# Substitutions in an antibody Fv directed at a Myxococcales acyl-CoA thioesterase

An arginine on a loop of the target, an acyl-CoA thioesterase from Myxococcales, is the most distinctive residue of the site, meeting both the heavy chain (HC) and the light chain (LC) of the starting antibody Fv. All structures here are computed, and every change in binding reflects how a predictive model rates the interface, not a measurement.

Target sequence: MSTEHPFHIEIPVAWGDMDAFGHVNNTIYLRWFESARIAFFGAVQIPHRDVAQTEAPILARTSCTFELPLTYPDTVRVQCTIGRVGTKSFTMLYEVHSERHGRRAAQGDGVIVWYDYASACTMPLPEPLRQRLAEHEVE

Starting Fv: VH: EVQLVESGGGLVQPGGSLRLSCAASGFTIRFRNINWVRQAPGKGLEWVGFIISGDNGDTTEYSTSVKGRFTISRDNSKNTLYLQMNSLRAEDTAVYYCARRYFTTGLHFWGQGTLVTVSS VL: DIQMTQSPSSLSASVGDRVTITCRASSSISYMHWYQQKPGKAPKLLIYDTSKLQSGVPSRFSGSGSGTDYTLTISSLQPEDFATYYCQQDYGERLTFGQGTKLEIK

A model of the two together, with the target as the first chain:
């Protein structure tokens, strides 16, 4: 599967996303990453955590590099691809693209670990999930 | 399917005014970056300006050749953009296109254009 | 504003030829787009983000470049490729086009 058309979502910038400095607050970018991540989990069939399903992903770390301050009005395209896939974890790669400016405004990543919430331990990625993740790998 | 349809072109005398329309279908114009681009007969493409609209206001930009004379506006209830052209000059004679930019992919969708002729 | 200079301004070529069109920006840019326009028609996006093919564009079209220098290449010219080609940058909200390259049959 080519990553020339990566998975993405589109989010209108809200007026209230801006802070007193007159730009979208840096914490909003992490919320945008989360929205894209949750949508991506749906696309790769990661089940909701509940009483019967105790294995689920957990975010171990995330980072964001800010390249262009954004303001209202705008729309962002938040796209994600898969970088490294390990035994128990995988890395999601994010980019935030501005409709208004026609440029990338931010990039970042997140490390996702497969976790059993009942036993409080990490687990290997299920093989069907590994196969679905491979369809979204950068390399 | 995304479509953009320009209308309102015609013959106008120098110093006159004309309003062009760009009717959009297949998407809602709110929060989208929509551009006007023109092409004089036998010449290349020239960017005229853009609008991106929100709930409480719009942002516009214009090329230096038209700033102060042209105004881009919208009517969300009709899903339509307008180009108000005032103080028209012979060099404003062109086919006028509206075109939607889609993030970093450039001008992805174009209308078929409407001809404006500024002549005595 | 960033100025875009295309070379050549016109070009005659035969079916099957390899054709290269260049575009130089007056300062460094990150994104270059390429359009094809046939007489009486609206421009059509061919290449976006320097090297990515728009859906439905044949693989004989390719783009490359960085900084100030960008190219569009047609590896084996076909009859339907005779048209005018434009480069365009949109870094920083304001768009600029190259002056165009007219590609004619020899």
């Amino acid at each position: 599967m080519s990553t020339e058309h990566p998975f993405h979502i589109e989010i209108p910038v809200a007026w209230g996303d801006m802070d007193a400095f007159g730009h979208v607050n840096n914490t909003i970018y992490l919320r945008w990453f989360e929205s894209a991540r949750i949508a991506f989990f749906g696309a790769v069939q990661i089940p909701h955590r509940d009483v019967a399903q105790t294995e689920a992903p957990i975010l171990a770390r995330t980072s964001c590099t800010f390249e262009l301050p954004l303001t209202y009005p705008d729309t962002v395209r938040v796209q994600c691809t898969i970088g490294r896939v390990g035994t128990k974890s995988f890395t999601m790669l994010y980019e935030v693209h501005s409709e208004r400016h026609g440029r990338r405004a931010a990039q970042g990543d997140g490390v996702i670990v497969w976790y059993d919430y009942a036993s409080a331990c990490t687990m290997p990625l299920p093989e069907p999930l590994r196969q679905r993740l491979a369809e979204h790998e950068v390399e | 399917e995304v479509q953009l349809v320009e209308s309102g072109g015609g013959l106008v005398q120098p110093g006159g005014s004309l309003r062009l329309s760009c009717a959009a279908s297949g998407f809602t114009i709110r929060f989208r970056n929509i551009n006007w681009v023109r092409q004089a007969p036998g010449k290349g493409l020239e960017w005229v300006g853009f609008i991106i609209s929100g709930d409480n206001g719009d942002t516009t930009e214009y090329s230096t050749s038209v700033k102060g004379r042209f105004t881009i506006s919208r009517d969300n209830s009709k899903n339509t953009l307008y180009l108000q052209m005032n103080s028209l000059r012979a060099e404003d004679t062109a086919v006028y296109y509206c075109a939607r930019r889609y993030f970093t992919t450039g001008l992805h969708f174009w209308g078929q254009g409407t001809l404006v002729t500024v002549s005595s | 504003d960033i100025q875009m200079t295309q070379s050549p301004s016109s070009l005659s070529a035969s079916v099957g030829d390899r054709v290269t069109i260049t575009c130089r920006a007056s300062s460094s840019i990150s994104y270059m787009h390429w359009y094809q326009q046939k007489p009486g028609k609206a421009p059509k996006l061919l290449i976006y983000d320097t090297s990515k093919l728009q859906s439905g564009v044949p693989s004989r079209f390719s783009g490359s470049g960085s900084g100030t220098d960008y190219t569009l290449t047609i590896s084996s010219l076909q009859p339907e490729d005779f048209a005018t080609y434009y480069c365009q940058q949109d870094y920083g909200e304001r768009l600029t086009f190259g002056q165009g390259t007219k590609l004619e049959i020899k």

Numbering is sequential along each chain and follows no antibody scheme. Binder residues carry HC or LC, and unprefixed residues belong to the target. The arginine is Arg100, in the loop from Glu99 to His101. Nearby lie strands bearing Glu10, Thr75 to Arg77 and His97, and another loop bearing Tyr72 and Pro73. Each round modifies the parent, meaning the best design so far.

## 1. HC Ile52→His

HC Ile52, in CDR-H2, packs against Arg100. The variant built from the parent is predicted to be a much weaker binder.

The model cannot place it reliably, so its contacts are unknown. A plausible inference is that a branched hydrocarbon suits the aliphatic stem of the arginine better than a polar ring does.

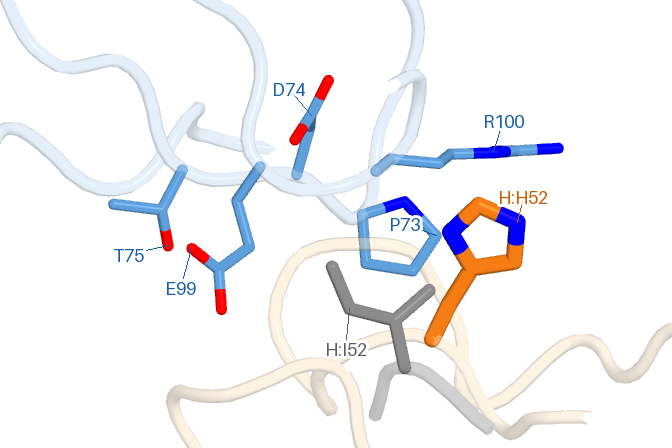
HC Ile52→His, overlaid on the parent's pose near Pro73, Asp74, Glu99 and Arg100, with the old side chain gray, the new one orange and target residues blue. Here and below, any dashes link polar atoms that lie close in one sampled model; the text follows the consensus of the predictions, so the two can differ.

## 2. HC Gly54→Tyr

HC Gly54, also in CDR-H2, only grazes Tyr72 and Pro73. Assessed against the target, the variant shows a loss in predicted affinity.

No dependable binding geometry emerges. The loop may lack room for a ring here, or may need a backbone conformation that glycine adopts most easily.

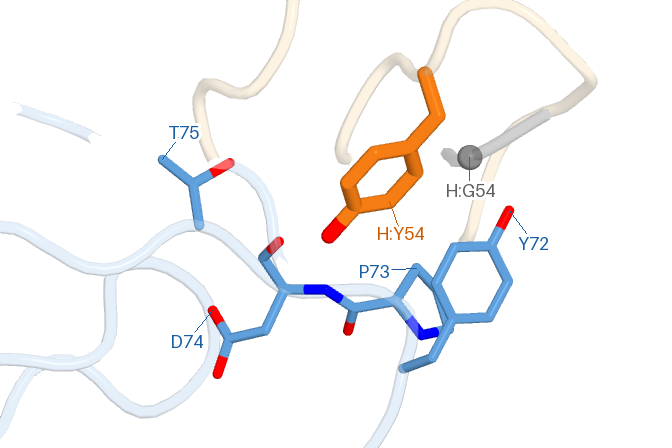
HC Gly54→Tyr beside Tyr72, Pro73, Asp74 and Thr75.

## 3. HC Gly54→Leu + HC Asp55→Asn

HC Gly54 lies at the edge of Tyr72 and Pro73, and its neighbour HC Asp55 forms a backbone hydrogen bond with Tyr72. In the modelled complex, the variant binds far less favorably than the parent.

Its placement is uncertain, and the two effects cannot be separated. Asparagine could in principle keep a backbone bond, so the replacement of glycine is the likelier cause.

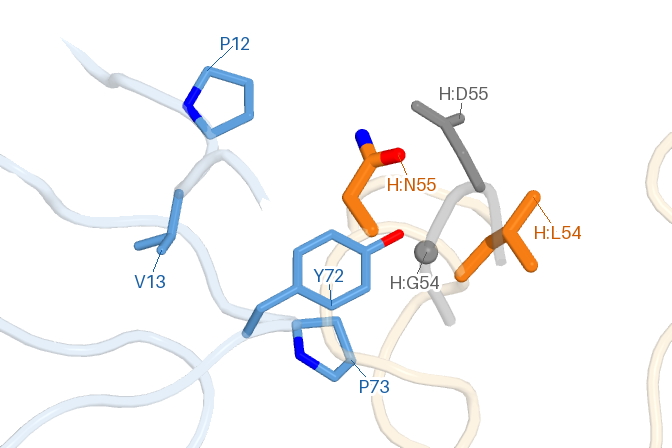
HC Gly54→Leu + HC Asp55→Asn, overlaid on the parent's pose near Pro12, Val13, Tyr72 and Pro73.

## 4. HC Gly54→Gln + LC Asp90→Glu

HC Gly54 skims the Tyr72 loop, while LC Asp90, in CDR-L3, lightly touches His101 and Gly102. On this prediction, the pair would make binding much weaker.

Again there is no trustworthy complex to inspect. Aromatic, aliphatic and polar replacements of HC Gly54 have all accompanied losses, which suggests a need for glycine, although only tyrosine is tested alone and the longer LC acid may contribute here.

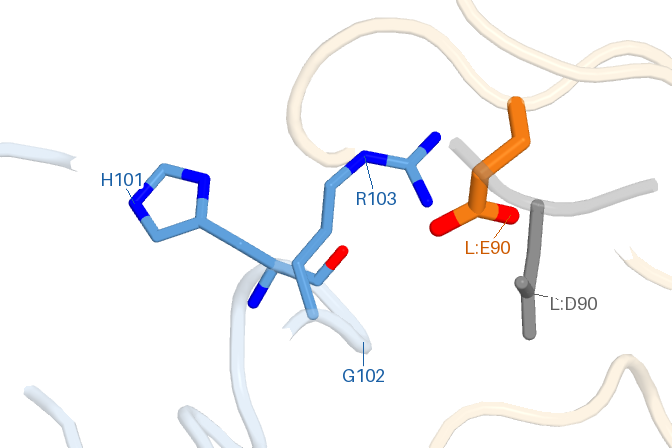
LC Asp90→Glu beside His101, Gly102 and Arg103.

## 5. HC Arg101→Gly + LC Tyr91→Glu

HC Arg101, in CDR-H3, hydrogen-bonds to the backbone of Arg100 and rests on Gly102. LC Tyr91, in CDR-L3, brushes Arg103. The resulting variant is expected to be by far the weaker binder.

The prediction settles on no clear arrangement. Glycine removes a side chain that reaches the target's backbone and may loosen CDR-H3, but the added LC charge could share responsibility.

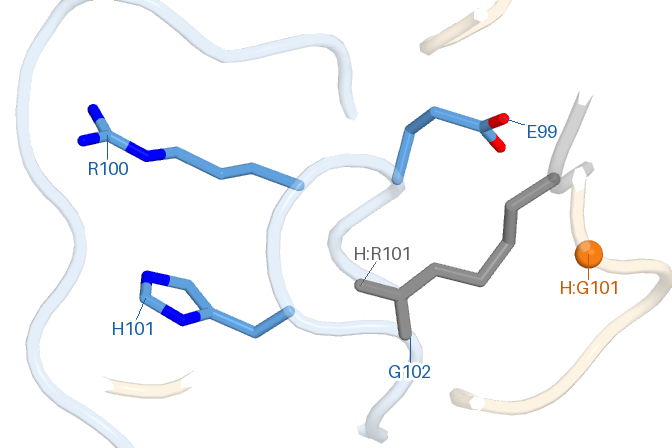
HC Arg101→Gly beside the segment from Glu99 to Gly102.

## 6. HC Tyr102→Arg + LC Glu93→Arg

HC Tyr102, in CDR-H3, packs on and hydrogen-bonds to Glu10. LC Glu93, in CDR-L3, forms a salt bridge with Arg100 and both packs on and hydrogen-bonds to His101. The computed result is a large loss in affinity.

The variant has no reliable docking. Reversing the LC charge would set one arginine against another, a likely penalty, though the loss of the tyrosine may matter too.

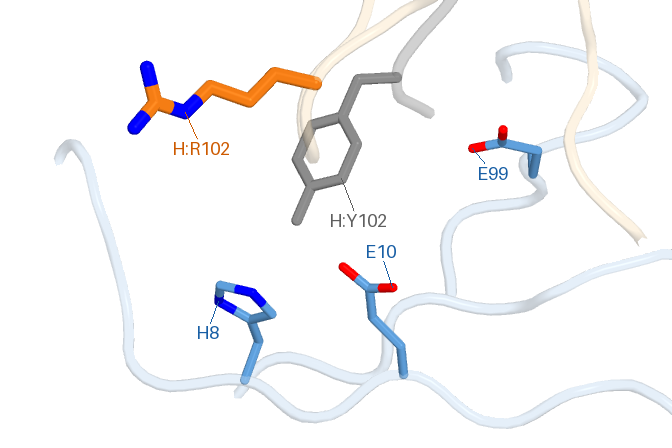
HC Tyr102→Arg, overlaid on the parent's pose near His8, Glu10 and Glu99.

## 7. HC Asp55→Phe + HC Phe103→Val

HC Asp55 bonds through the backbone to Tyr72. HC Phe103, in CDR-H3, lies against Glu10, Thr75, Val76, Arg77, His97 and Glu99, with a backbone hydrogen bond to the last. The variant is expected to bind much less favorably than the parent.

Its contacts cannot be assigned. Valine is probably too small to cover the strand surface beneath the phenyl ring, although that substitution is not tested alone.

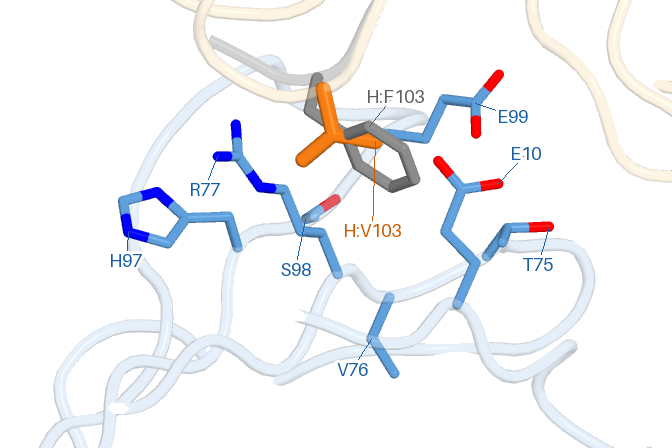
HC Phe103→Val among Glu10, Thr75, Val76, Arg77, His97 and Glu99.

## 8. HC Thr105→Glu + LC Tyr91→Asn

HC Thr105, in CDR-H3, has no persistent contact with the target, and LC Tyr91 only brushes Arg103. According to the prediction, these substitutions would strengthen binding, and the variant becomes the parent.

HC Glu105 forms a salt bridge with Arg77, while LC Asn91 remains marginal. Elsewhere, HC Arg100 gains a salt bridge with Glu99, and LC Glu93 stops packing on His101. An acid long enough to reach Arg77 is an attractive explanation, but this round alone cannot apportion the gain.

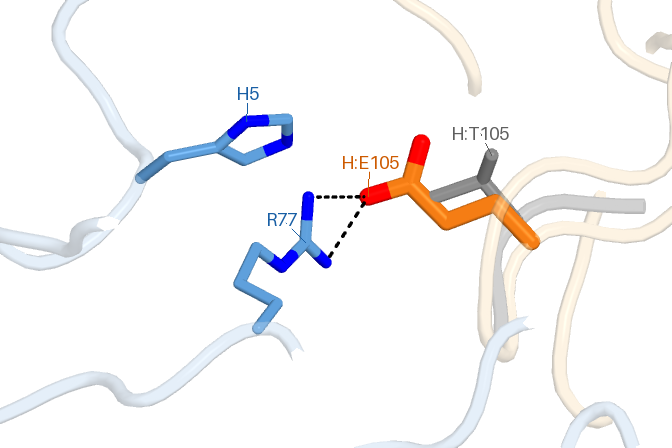
HC Thr105→Glu beside His5 and Arg77.

## 9. HC Gly57→Ile

HC Gly57, in CDR-H2, makes only glancing contact with Pro73. Relative to the parent, the variant is predicted to be the stronger binder, and it is carried forward.

HC Ile57 packs against Tyr72. The gain probably comes from covering an aromatic surface with a hydrophobic side chain. Unlike HC Gly54, this glycine appears to have usable space beside it.

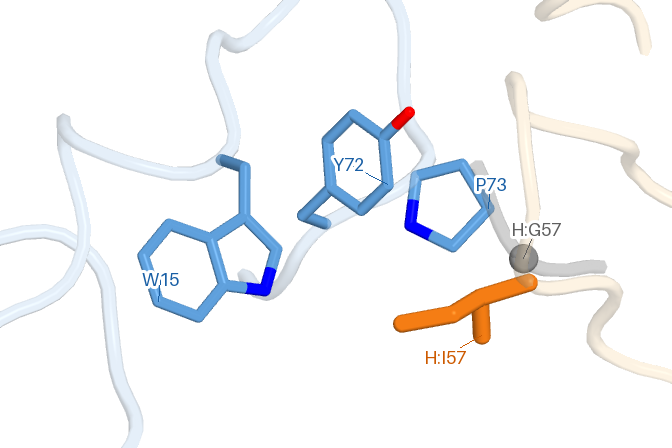
HC Gly57→Ile beside Trp15, Tyr72 and Pro73.

## 10. LC Asn91→Tyr

LC Asn91 has no steady target contact in the current parent, and this substitution restores the starting residue. Predicted affinity is essentially unchanged, so the parent keeps asparagine.

Tyrosine makes no lasting contact either. Packing on His101 and Gly102 returns elsewhere, while other contacts lapse, including the bridge from HC Arg100 to Glu99. Since the reversion costs little, HC Glu105 is the probable source of the gain in round 8.

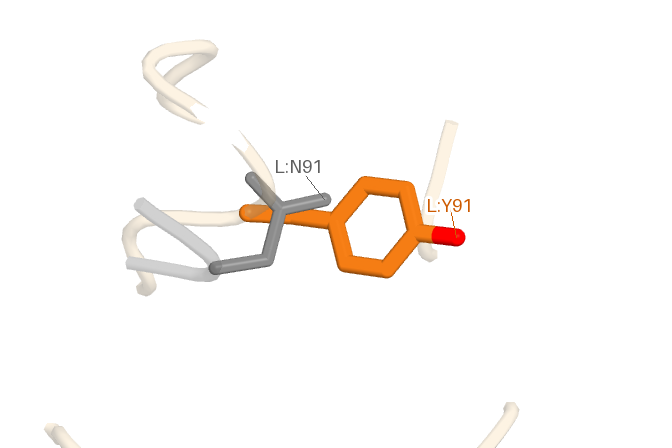
LC Asn91→Tyr, with no target residue close enough to be drawn.

## 11. HC Asp55→Ile

HC Asp55 holds Tyr72 through a backbone hydrogen bond. In the computed complex, the variant binds about as favorably as the parent and is not adopted.

HC Ile55 keeps the same bond, as might be expected of a main-chain interaction. This tolerance suggests that the partner substitutions drive the losses in rounds 3 and 7, although asparagine and phenylalanine are untested alone.

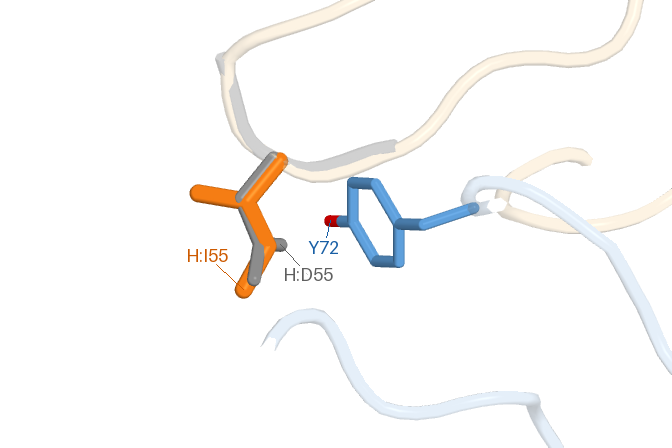
HC Asp55→Ile beside Tyr72.

## 12. HC Asp55→Ile + HC Arg101→Asp

HC Asp55 contributes its backbone bond to Tyr72, and HC Arg101 bonds to the backbone of Arg100. On this prediction, the combination would weaken binding severely.

No credible pose is found. Because HC Asp55→Ile is neutral alone, the loss points to HC Arg101→Asp. Aspartate cannot replace arginine as a hydrogen-bond donor, and it may also be repelled by nearby Glu99.

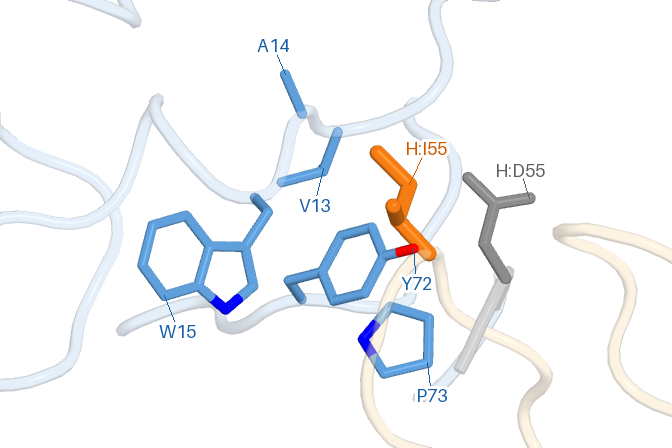
HC Asp55→Ile, overlaid on the parent's pose near Val13, Trp15, Tyr72 and Pro73.

## 13. HC Arg32→Thr + LC Tyr31→Glu

HC Arg32, in CDR-H1, forms a salt bridge with Glu10. LC Tyr31, in CDR-L1, packs on Arg103 and hydrogen-bonds to the backbone of Arg104. The variant is modelled as neither appreciably stronger nor weaker, and the parent stands.

HC Thr32 merely grazes Glu99, and LC Glu31 finds no steady partner. The contacts do not explain why these losses cost so little. Both interactions may be dispensable, or the substitutions may offset each other.

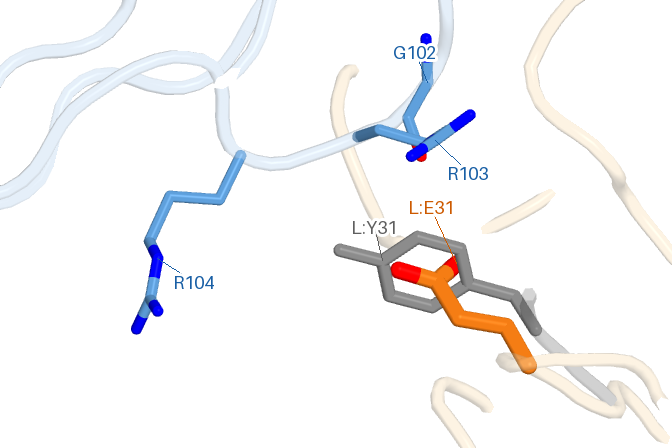
LC Tyr31→Glu beside Gly102, Arg103 and Arg104.

## 14. HC Asn33→Ser + LC Asp90→Asn

HC Asn33, in CDR-H1, packs on Glu99, bonds to it through its own backbone, and hydrogen-bonds to the backbones of Glu99 and Arg100. LC Asp90 lightly touches His101 and Gly102. The model predicts a gain in affinity, and this variant becomes the parent.

HC Ser33 keeps the packing and its own backbone bond to Glu99 but gives up the other bonds, while LC Asn90 remains peripheral. HC Arg101 now packs on Gly102, and LC Glu93 on Arg100 and His101. Among the contacts lost is the bridge from HC Arg100 to Glu99. A smaller side chain or the removal of a charge may let the target loop seat better, but neither substitution can be credited individually.

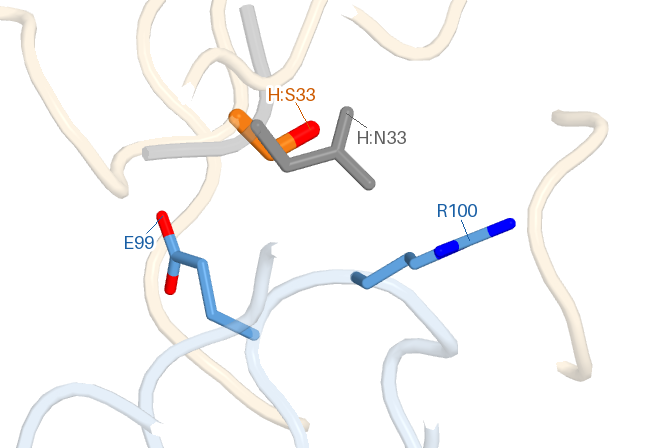
HC Asn33→Ser beside Glu99 and Arg100.

## 15. HC Arg101→Ala + LC Tyr48→Lys

HC Arg101 bonds to the backbone of Arg100 and packs on Gly102, while LC Tyr48, in the framework, grazes His5. The variant is predicted to bind less favorably than the parent, which is retained.

HC Ala101 only brushes Glu99, and LC Lys48 stays at the fringe of His5. HC Thr104 trades its hydrogen bond to Arg77 for one to His97, and LC Glu93 loses its packing on Arg100 and His101. The lysine's effect is not isolated, but every variant lacking HC Arg101 fares worse, suggesting that the arginine helps secure this loop.

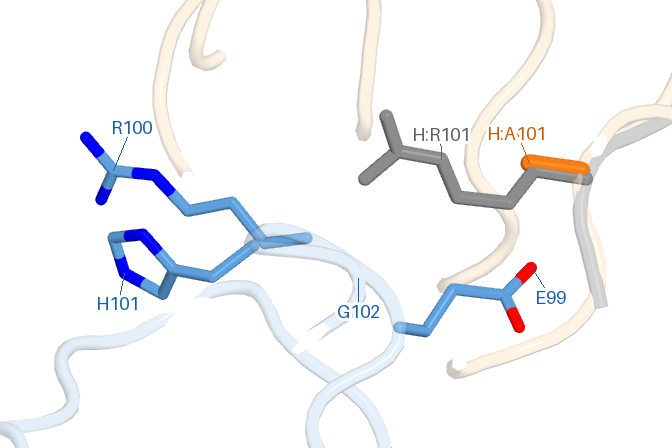
HC Arg101→Ala beside the segment from Glu99 to Gly102.

## The final design and what the predictions favor

The best design is that of round 14, which carries HC Asn33→Ser + HC Gly57→Ile + HC Thr105→Glu + LC Asp90→Asn + LC Tyr91→Asn. It is predicted to bind far better than the starting Fv, and its interface is modelled with confidence.

Final Fv: VH: EVQLVESGGGLVQPGGSLRLSCAASGFTIRFRSINWVRQAPGKGLEWVGFIISGDNIDTTEYSTSVKGRFTISRDNSKNTLYLQMNSLRAEDTAVYYCARRYFTEGLHFWGQGTLVTVSS VL: DIQMTQSPSSLSASVGDRVTITCRASSSISYMHWYQQKPGKAPKLLIYDTSKLQSGVPSRFSGSGSGTDYTLTISSLQPEDFATYYCQQNNGERLTFGQGTKLEIK

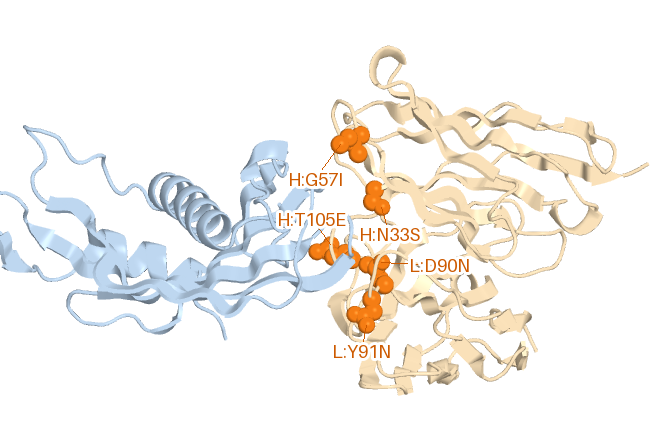
The whole final complex, with the target pale blue, the binder pale orange and side chains that differ from the start as orange spheres.

Around the Arg100 loop, the predictions favor an aliphatic residue at HC 52, a long hydrogen-bond donor at HC 101 and an acid at LC 93. Serine at HC 33 and asparagine at LC 90 are supported only as a pair. Across the strands, the favored design lays a broad aromatic ring at HC 103, with HC Tyr102 bonding to Glu10 and HC Thr104 to Arg77, and places a glutamate at HC 105 that reaches both Arg77 and His5. At the Tyr72 loop, it combines the packing of HC Phe31, which is never varied, with a hydrophobic side chain at HC 57 that in the final model also meets Trp15.

HC 55 and LC 91 tolerate quite different side chains, and HC Arg32 and LC Tyr31 can be replaced together at little predicted cost. The predictions argue against histidine at HC 52, added bulk at HC 54, and a short or acidic residue at HC 101. On the less certain evidence of paired substitutions, they also disfavor a small residue at HC 103 and arginine at HC 102 or LC 93.